# Reshaping an antibody Fv against ZapA

The starting design was an antibody Fv placed against the cell division protein ZapA from the Bacteroidota/Chlorobiota group. Its VH lay across a helical surface, while its VL met an adjoining loop.

Target sequence: MQSIKVTILGKQIPLKVHESEVENTKRIALYVDEKLKVFRNQFSNQTDSTIMILACLSITEELFELRARLNQTEQREDEIMEQINHEISKVLKDIS

Starting Fv: VH: DVQLQESGPSLVKPSQTLSLTCSVTGDSIRLSVWSWIRKFPGNRLEYMGYVMVFSDSDYNPSLKSRISITRDTSKNQYYLDLNSVTTEDTATYYCANLSKGYWGQGTLVTVSA VL: DIVLTQSPATLSVTPGNSVSLSCRASQSVKSYLHWYQQKSHESPRLLIKAASTLESGIPSRFSGSGSGTDFTLSINSVETEDFGMYFCQQNSEFPITFGGGTKLEIK

Modelled complex:
């Protein structure tokens, strides 16, 4: 376990993480902090709680968009495989 | 690089709806707050309103019954609709992301009979 | 709405001299006051955010000071490319509002 500090909304937050997760944890913190700054810059006089809520909603919307895209890709892959299997079956029938 | 580009008519007749589109490239619109701002003849700037996550929006009270700002995340665009325009609405309209400091080039819209 | 009053409306200066532009708010905006430059036929460009923080890429001859209701943009040794309009903007309270602007012109 390794102790690191990440900066979020100007605050240093100590974390204990497994050594294999240190770089990924820093990347996550940087991403979260960037989202928080977007809303803080627009809404300078809002509470940290409000800014955190807006960032969470934004991250969640991005997550759901990515999930929807992934599902569409998997669906298209399944359709392609069905078409391939159909064409293979046609060829095998003609040989016989 | 993020770019914002306004599009729409340059001439609108009084009482009609002014409709503008902002096309955003280089960043997703679901990730930030997106504004419309206009500059009147004589260099006075007016903040019109914004749209953000889950299409949440808020408008300058001076416009609130006539304005709508919406977004389409699938097209990476957001829109301004200003109803019942008069010659007082003649201005250069900017789309902008104030949190990141991005502005479009601006588009002059003239309201004239 | 918070009214931002900029003065002077026009400021004539010889390149090389220093100037200060004023922005006064009708109520406290704390430090949530920002400065923009707009040249003819261009979009506004952010210079100073949060009263005193110089935006990346902006020359160090620009500086901002103040808090509450009284704010100043200072330009040390004005250069020819600095001429244009300067606006202050607040986001302490919705709606966001802009000042009426100061035109910086060659003397």
């Amino acid at each position: 376990m390794q102790s690191i500090k990440v900066t979020i909304l100007g605050k240093q937050i100590p974390l204990k993480v497994h050594e294999s997760e240190v770089e990924n944890t820093k990347r996550i913190a940087l991403y979260v902090d960037e989202k928080l700054k977007v809303f803080r810059n627009q809404f300078s006089n809002q509470t940290d709680s409000t800014i955190m809520i807006l960032a969470c909603l934004s991250i969640t919307e991005e997550l759901f968009e990515l999930r929807a895209r992934l599902n569409q890709t998997e669906q298209r892959e399944d359709e392609i495989m069905e078409q391939i299997n159909h064409e293979i079956s046609k060829v095998l029938k003609d040989i016989s | 690089d993020v770019q914002l580009q306004e599009s729409g008519p340059s001439l609108v007749k009084p009482s009609q709806t002014l409709s503008l589109t902002c096309s955003v490239t280089g960043d997703s619109i679901r990730l930030s707050v997106w504004s419309w701002i206009r500059k009147f003849p004589g260099n006075r700037l007016e903040y019109m309103g914004y749209v953000m996550v889950f299409s949440d929006s808020d408008y300058n009270p001076s416009l609130k019954s006539r304005i709508s700002i919406t977004r389409d995340t699938s097209k990476n665009q957001y829109y301004l609709d200003l109803n019942s325009v008069t010659t007082e609405d003649t201005a250069t309209y900017y789309c902008a992301n104030l949190s990141k400091g991005y502005w479009g080039q601006g588009t002059l819209v003239t309201v004239s009979a | 709405d918070i009214v931002l009053t900029q003065s002077p409306a026009t400021l004539s200066v010889t390149p090389g001299n220093s100037v200060s532009l004023s922005c006064r708010a009708s109520q406290s905006v704390k430090s949530y006051l920002h400065w923009y430059q707009q040249k003819s036929h261009e979009s506004p460009r952010l210079l100073i955010k949060a009263a005193s923080t110089l935006e990346s890429g902006i020359p160090s001859r620009f500086s901002g000071s103040g808090s509450g209701t009284d704010f100043t943009l200072s330009i040390n040794s004005v250069e020819t490319e600095d001429f244009g309009m300067y606006f202050c903007q607040q986001n302490s309270e919705f709606p966001i509002t802009f000042g009426g602007g100061t035109k910086l012109e060659i003397k």

Every structure and every effect on binding described here was computed, not measured. Numbering runs sequentially along each chain. Antibody residues are marked VH or VL, and unmarked residues belong to ZapA.

At the hydrophobic center, VH V33, Y50 and M52 gathered around ZapA F43, and VH V53 and F54 covered L57. VH R30 and L31 faced an acidic stretch formed by E61, E62 and E65, where framework residue VH R71 made a salt bridge to E61. On the other side, VH S99 and Y47, with VL K30, Y32, N91 and S92, engaged the largely polar segment from N41 to N45. Each mutant was compared with the baseline, the best design up to that point.

## 1. VH S99A

VH S99A scored level with the baseline and was not kept. Alanine in this CDR-H3 position preserved the packing on V38 and N41 and added a contact with Q42. The hydrogen bond to N41 came from the antibody backbone, so it survived, and the serine hydroxyl appeared dispensable.

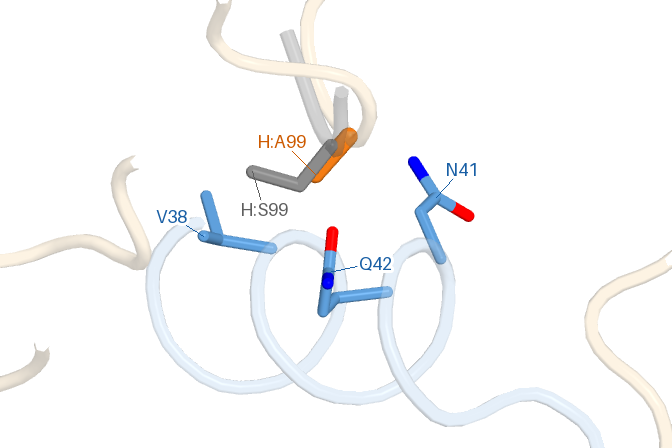
VH S99A beside V38, N41 and Q42, with the old side chain gray, the new one orange and target residues blue. Only one of the repeated predictions is pictured each time, with dashes for its possible hydrogen bonds; the text goes by what most predictions agree on, which may be fewer bonds.

## 2. VH R30H + VH S35G

VH R30H + VH S35G was predicted to destabilize the complex. Histidine in CDR-H1 kept the backbone bond to S58 and added hydrogen bonds to E61 and E65, while glycine gave up a faint contact with Q42. The contacts did not explain the decline, though glycine may have loosened the antibody's own structure.

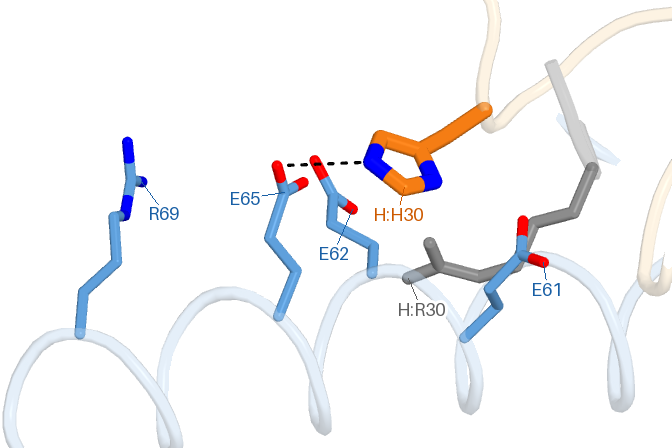
VH R30H with E61, E62, E65 and R69.

## 3. VH S99R + VL N91Y

VH S99R + VL N91Y scored far below the baseline, and no reliable binding mode emerged. Both original residues had hydrogen-bonded to N41, and VL N91 also to Q42 and S44. Two much larger side chains may have crowded this segment.

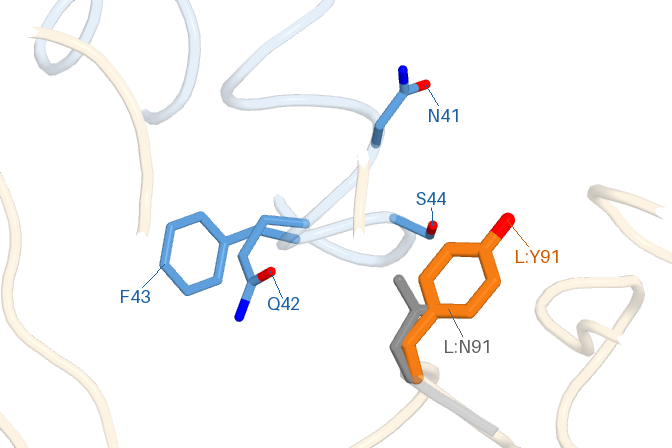
VL N91Y overlaid on the baseline pose, with N41, Q42, F43 and S44.

## 4. VH K100F + VL K30L

VH K100F + VL K30L was predicted to destabilize the complex severely, leaving its arrangement uncertain. VH K100 had only grazed V38, whereas VL K30 had hydrogen-bonded to N45. Leucine's side chain cannot make that bond, but its effect could not be separated from the phenylalanine's.

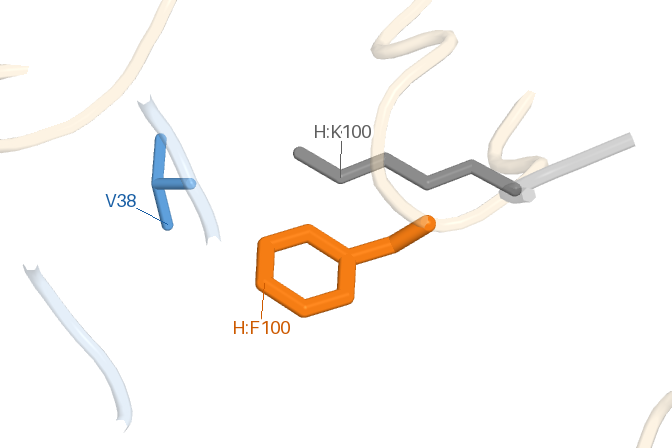
VH K100F near V38.

## 5. VL Y32T

The single mutation VL Y32T scored below the baseline. The CDR-L1 tyrosine had rested against both S44 and N45, but the shorter threonine reached only S44. The bond from VL K30 to N45 also disappeared, suggesting that the ring helped hold the target loop against its other partners.

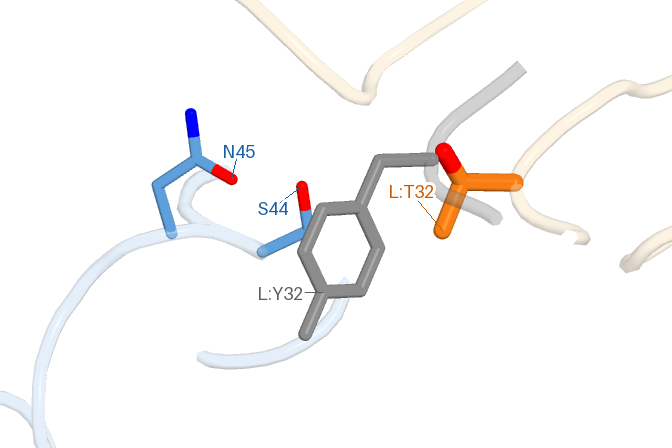
VL Y32T beside S44 and N45.

## 6. VH R30I + VH F54L

VH R30I + VH F54L was predicted to stabilize the complex and became the baseline. Isoleucine retained the backbone bond to S58 and extended the packing on E61 and E65 to E62. Leucine in CDR-H2 still covered L57 and E61 and gained a backbone hydrogen bond to E61, while VH M52 now reached F39.

Glutamates have nonpolar stems, so aliphatic side chains can rest against even an acidic helix. The pair may have seated more closely there, although neither mutation was tested alone.

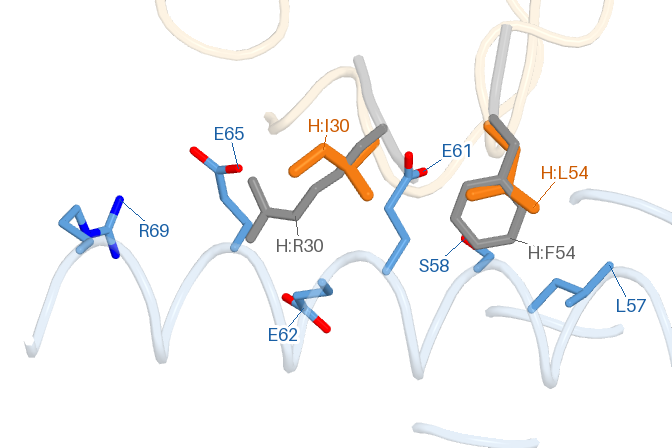
VH R30I and VH F54L with L57, S58, E61, E62 and E65.

## 7. VH V33M + VH V53Y

VH V33M + VH V53Y scored far below the new baseline and could not be placed with confidence. VH V33 had fitted against F39, Q42 and F43, and VH V53 against L57, S58 and E61. These compact valines probably occupied spaces too tight for one or both replacements.

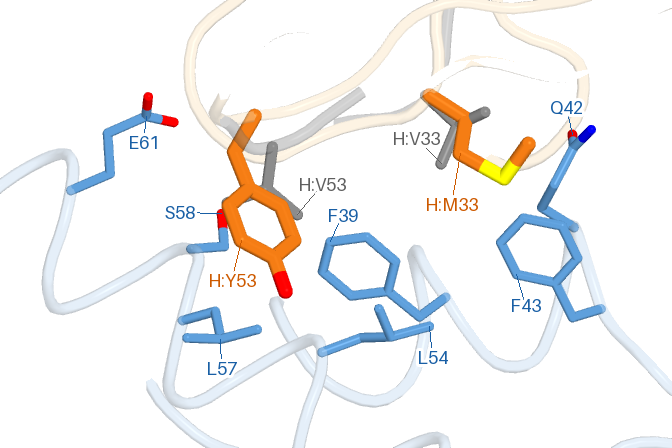
VH V33M and VH V53Y overlaid on the baseline pose, with F39, Q42, F43, L57, S58 and E61.

## 8. VH S32F + VH Y50L

A large destabilization was predicted for VH S32F + VH Y50L, with no dependable pose. The first mutation put a bulky ring where serine had just brushed V38. The second removed the aromatic ring that had packed against F43. Either crowding or lost packing could have been responsible.

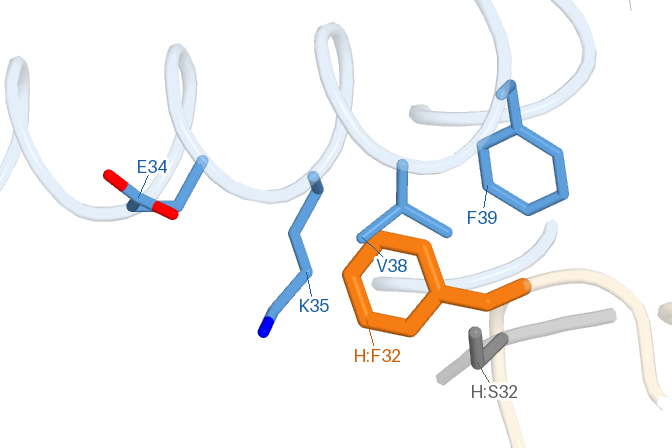
VH S32F overlaid on the baseline pose, with E34, K35, V38 and F39.

## 9. VH I30R + VL N91Q

VH I30R + VL N91Q scored below the baseline. The restored arginine formed a salt bridge with E62 but also approached the positively charged R69, and the backbone bond from VH L54 to E61 was lost. Glutamine kept the bonds to the N41 and Q42 backbone but now bonded to S44 through its own backbone. Repulsion may have offset the salt bridge, or the longer amide may have fitted less well.

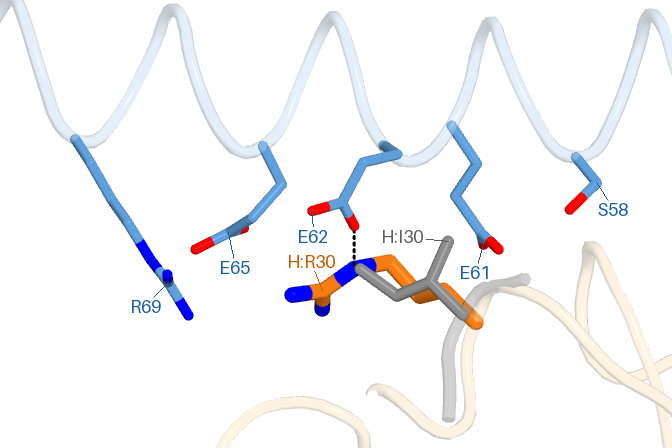
VH I30R with S58, E61, E62, E65 and R69.

## 10. VH Y50H + VL Y32S

With VH Y50H + VL Y32S, the design scored far below the baseline and had no trustworthy orientation. Both tyrosines gave way to smaller polar residues, presumably reducing the cover over F43 on the VH side and over S44 and N45 on the VL side.

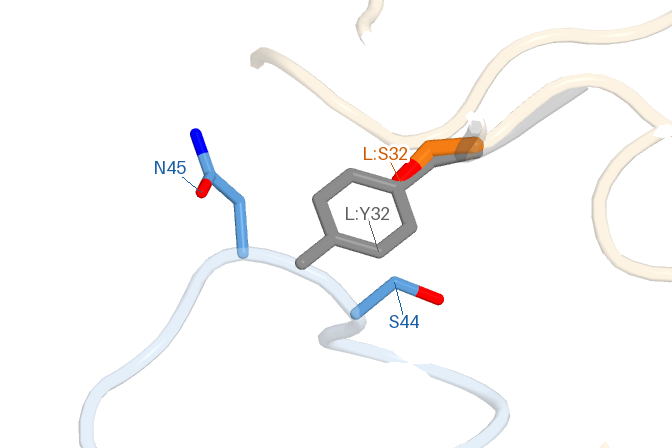
VL Y32S overlaid on the baseline pose, with S44 and N45.

## 11. VH S99Y

VH S99Y was predicted to destabilize the complex. Tyrosine reached new partners, packing on E34 and K37 and hydrogen-bonding to E34, and VH K100 gained a salt bridge to E34. However, the backbone bond to N41 vanished, as did the contact of VH V33 with F43 and those of VL K30 and Y32 with N45. Since alanine had been tolerated, the ring's bulk probably shifted the Fv away from the loop.

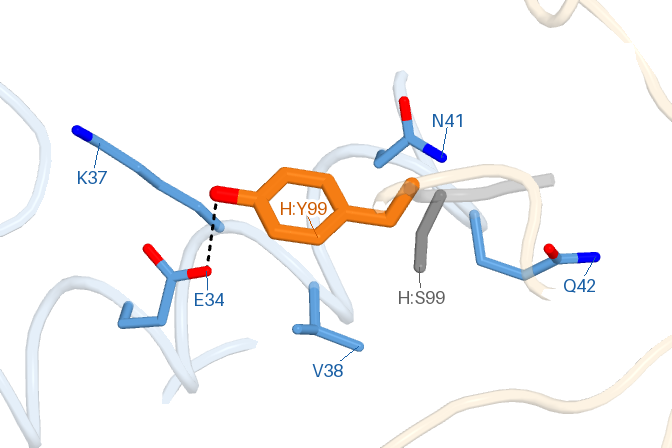
VH S99Y with E34, K37, V38, N41 and Q42.

## 12. VH Y50T

On its own, VH Y50T scored far below the baseline, and the binding mode became uncertain. This isolated the importance of the CDR-H2 tyrosine that had packed on F43. Threonine was probably too short to fill that space, a reading consistent with the earlier leucine and histidine mutants.

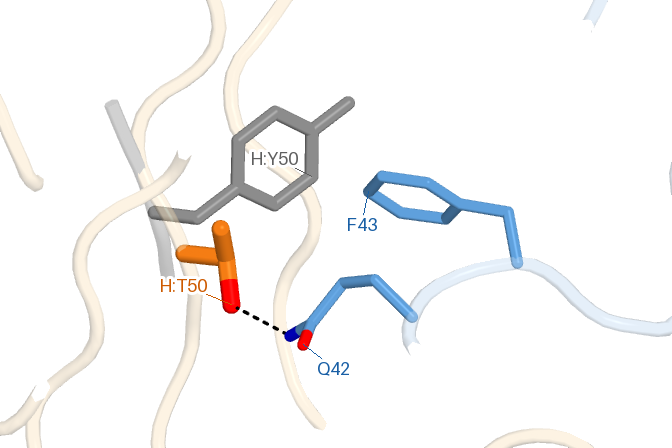
VH Y50T near Q42 and F43.

## 13. VH L31D + VH V33W

VH L31D + VH V33W was predicted to destabilize the complex greatly and gave no convincing pose. Leucine had contacted K35, S58 and E62, so aspartate may have brought a negative charge too near E62. Tryptophan was also likely to overfill the valine's place beside F39, Q42 and F43.

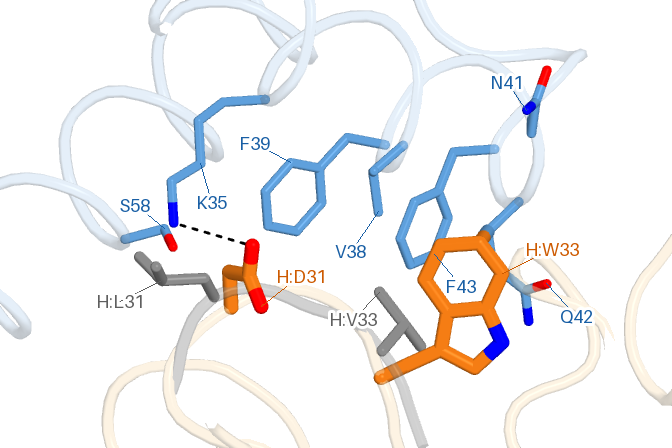
VH L31D and VH V33W with K35, F39, Q42, F43 and S58.

## 14. VL N91Q + VL S92Q

The CDR-L3 pair VL N91Q + VL S92Q scored far below the baseline. The glutamines still bonded to N41, Q42, S44 and N45, but the bond to S44 switched from side chain to backbone. VL K30 and Y32 both lost N45, and VH V53 lost its packing on E61. The longer side chains may have displaced the target enough to disturb both chains' contacts.

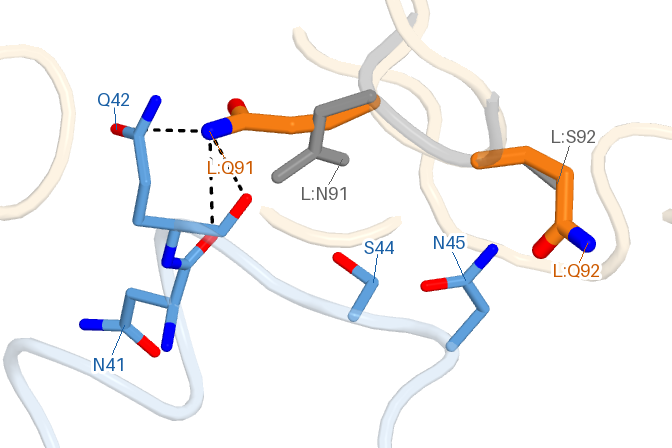
VL N91Q and VL S92Q with N41, Q42, S44 and N45, the earlier binder overlaid on the new pose.

## 15. VL S92Y

VL S92Y scored below the baseline. Tyrosine packed against N45, but the backbone hydrogen bond that serine had made to it was gone. VL K30 and Y32 again lost N45, suggesting that a large residue here pushed it away from its neighbors.

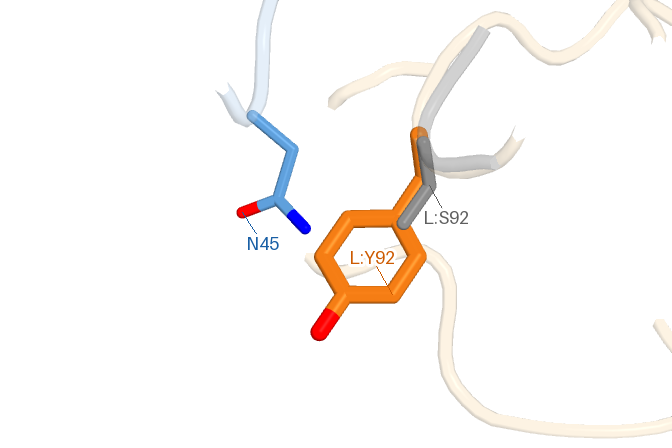
VL S92Y beside N45.

## 16. VH M52S + VH L54Q

For VH M52S + VH L54Q, the prediction was a strongly destabilized complex with no well-defined placement. Methionine had spanned ZapA's F39, F43 and L54, and the antibody's leucine had covered L57 and E61. Polar replacements probably left this hydrophobic patch poorly buried, though their separate costs were unknown.

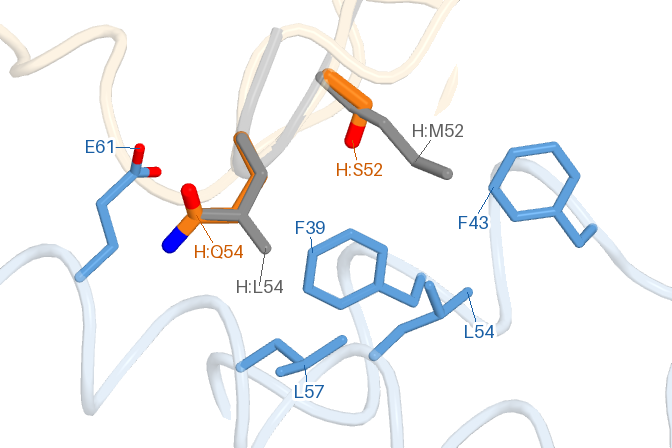
VH M52S and VH L54Q overlaid on the baseline pose, with target F39, F43, L54, L57 and E61.

## 17. VH L31S

VH L31S was predicted to stabilize the complex and was kept. Leucine had packed against K35, S58 and E62, whereas serine made only light contact with these and V38. VH V33 also lost its contact with F43, so the contacts offered no clear reason for the gain. A small neutral residue may simply have sat more easily among charged neighbors.

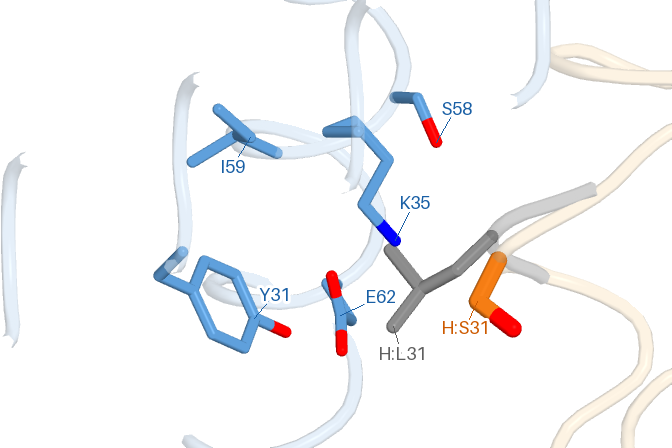
VH L31S with target Y31, K35, S58, I59 and E62.

## What ZapA wants from a binder

The best design carried VH R30I + VH L31S + VH F54L. It scored far above the starting Fv, with moderate confidence in its modelled interface.

Final Fv: VH: DVQLQESGPSLVKPSQTLSLTCSVTGDSIISSVWSWIRKFPGNRLEYMGYVMVLSDSDYNPSLKSRISITRDTSKNQYYLDLNSVTTEDTATYYCANLSKGYWGQGTLVTVSA VL: DIVLTQSPATLSVTPGNSVSLSCRASQSVKSYLHWYQQKSHESPRLLIKAASTLESGIPSRFSGSGSGTDFTLSINSVETEDFGMYFCQQNSEFPITFGGGTKLEIK

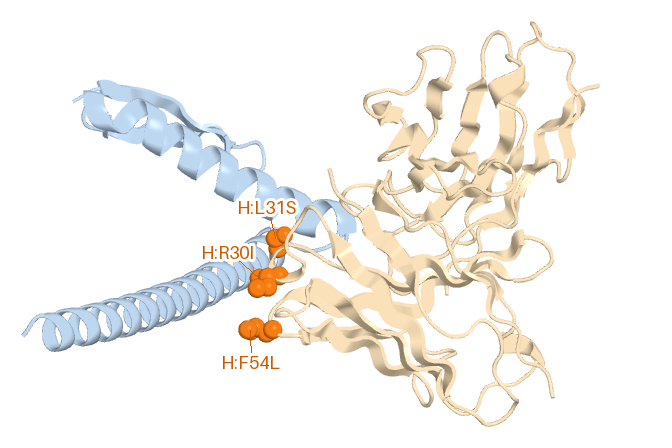
The final complex, with ZapA pale blue, the Fv pale orange and side chains that differ from the start as orange spheres.

The predictions favored a closely fitted hydrophobic center over ZapA's F39, F43, L54 and L57. Tyrosine at VH 50 had the clearest support. VH M52 and the compact VH V33 and V53 also looked worth preserving, though they were only changed in paired mutants.

Along the acidic helix, the predictions favored aliphatic residues at VH 30 and 54 together, and a small neutral residue at VH 31. VH R71 supplied a salt bridge to E61 in both the starting and final designs, and VH Y47 a hydrogen bond to Q42.

Around N41 to N45, the favored arrangement was a small residue at VH 99, tyrosine at VL 32 and short polar side chains at VL 91 and 92, with VL K30 bonding to N45. The predictions argued against adding bulk beside this loop, shrinking the two tyrosines at VH 50 and VL 32, or making the center polar. New hydrogen bonds and salt bridges were no guarantee of better predicted binding, particularly when established contacts were lost in exchange.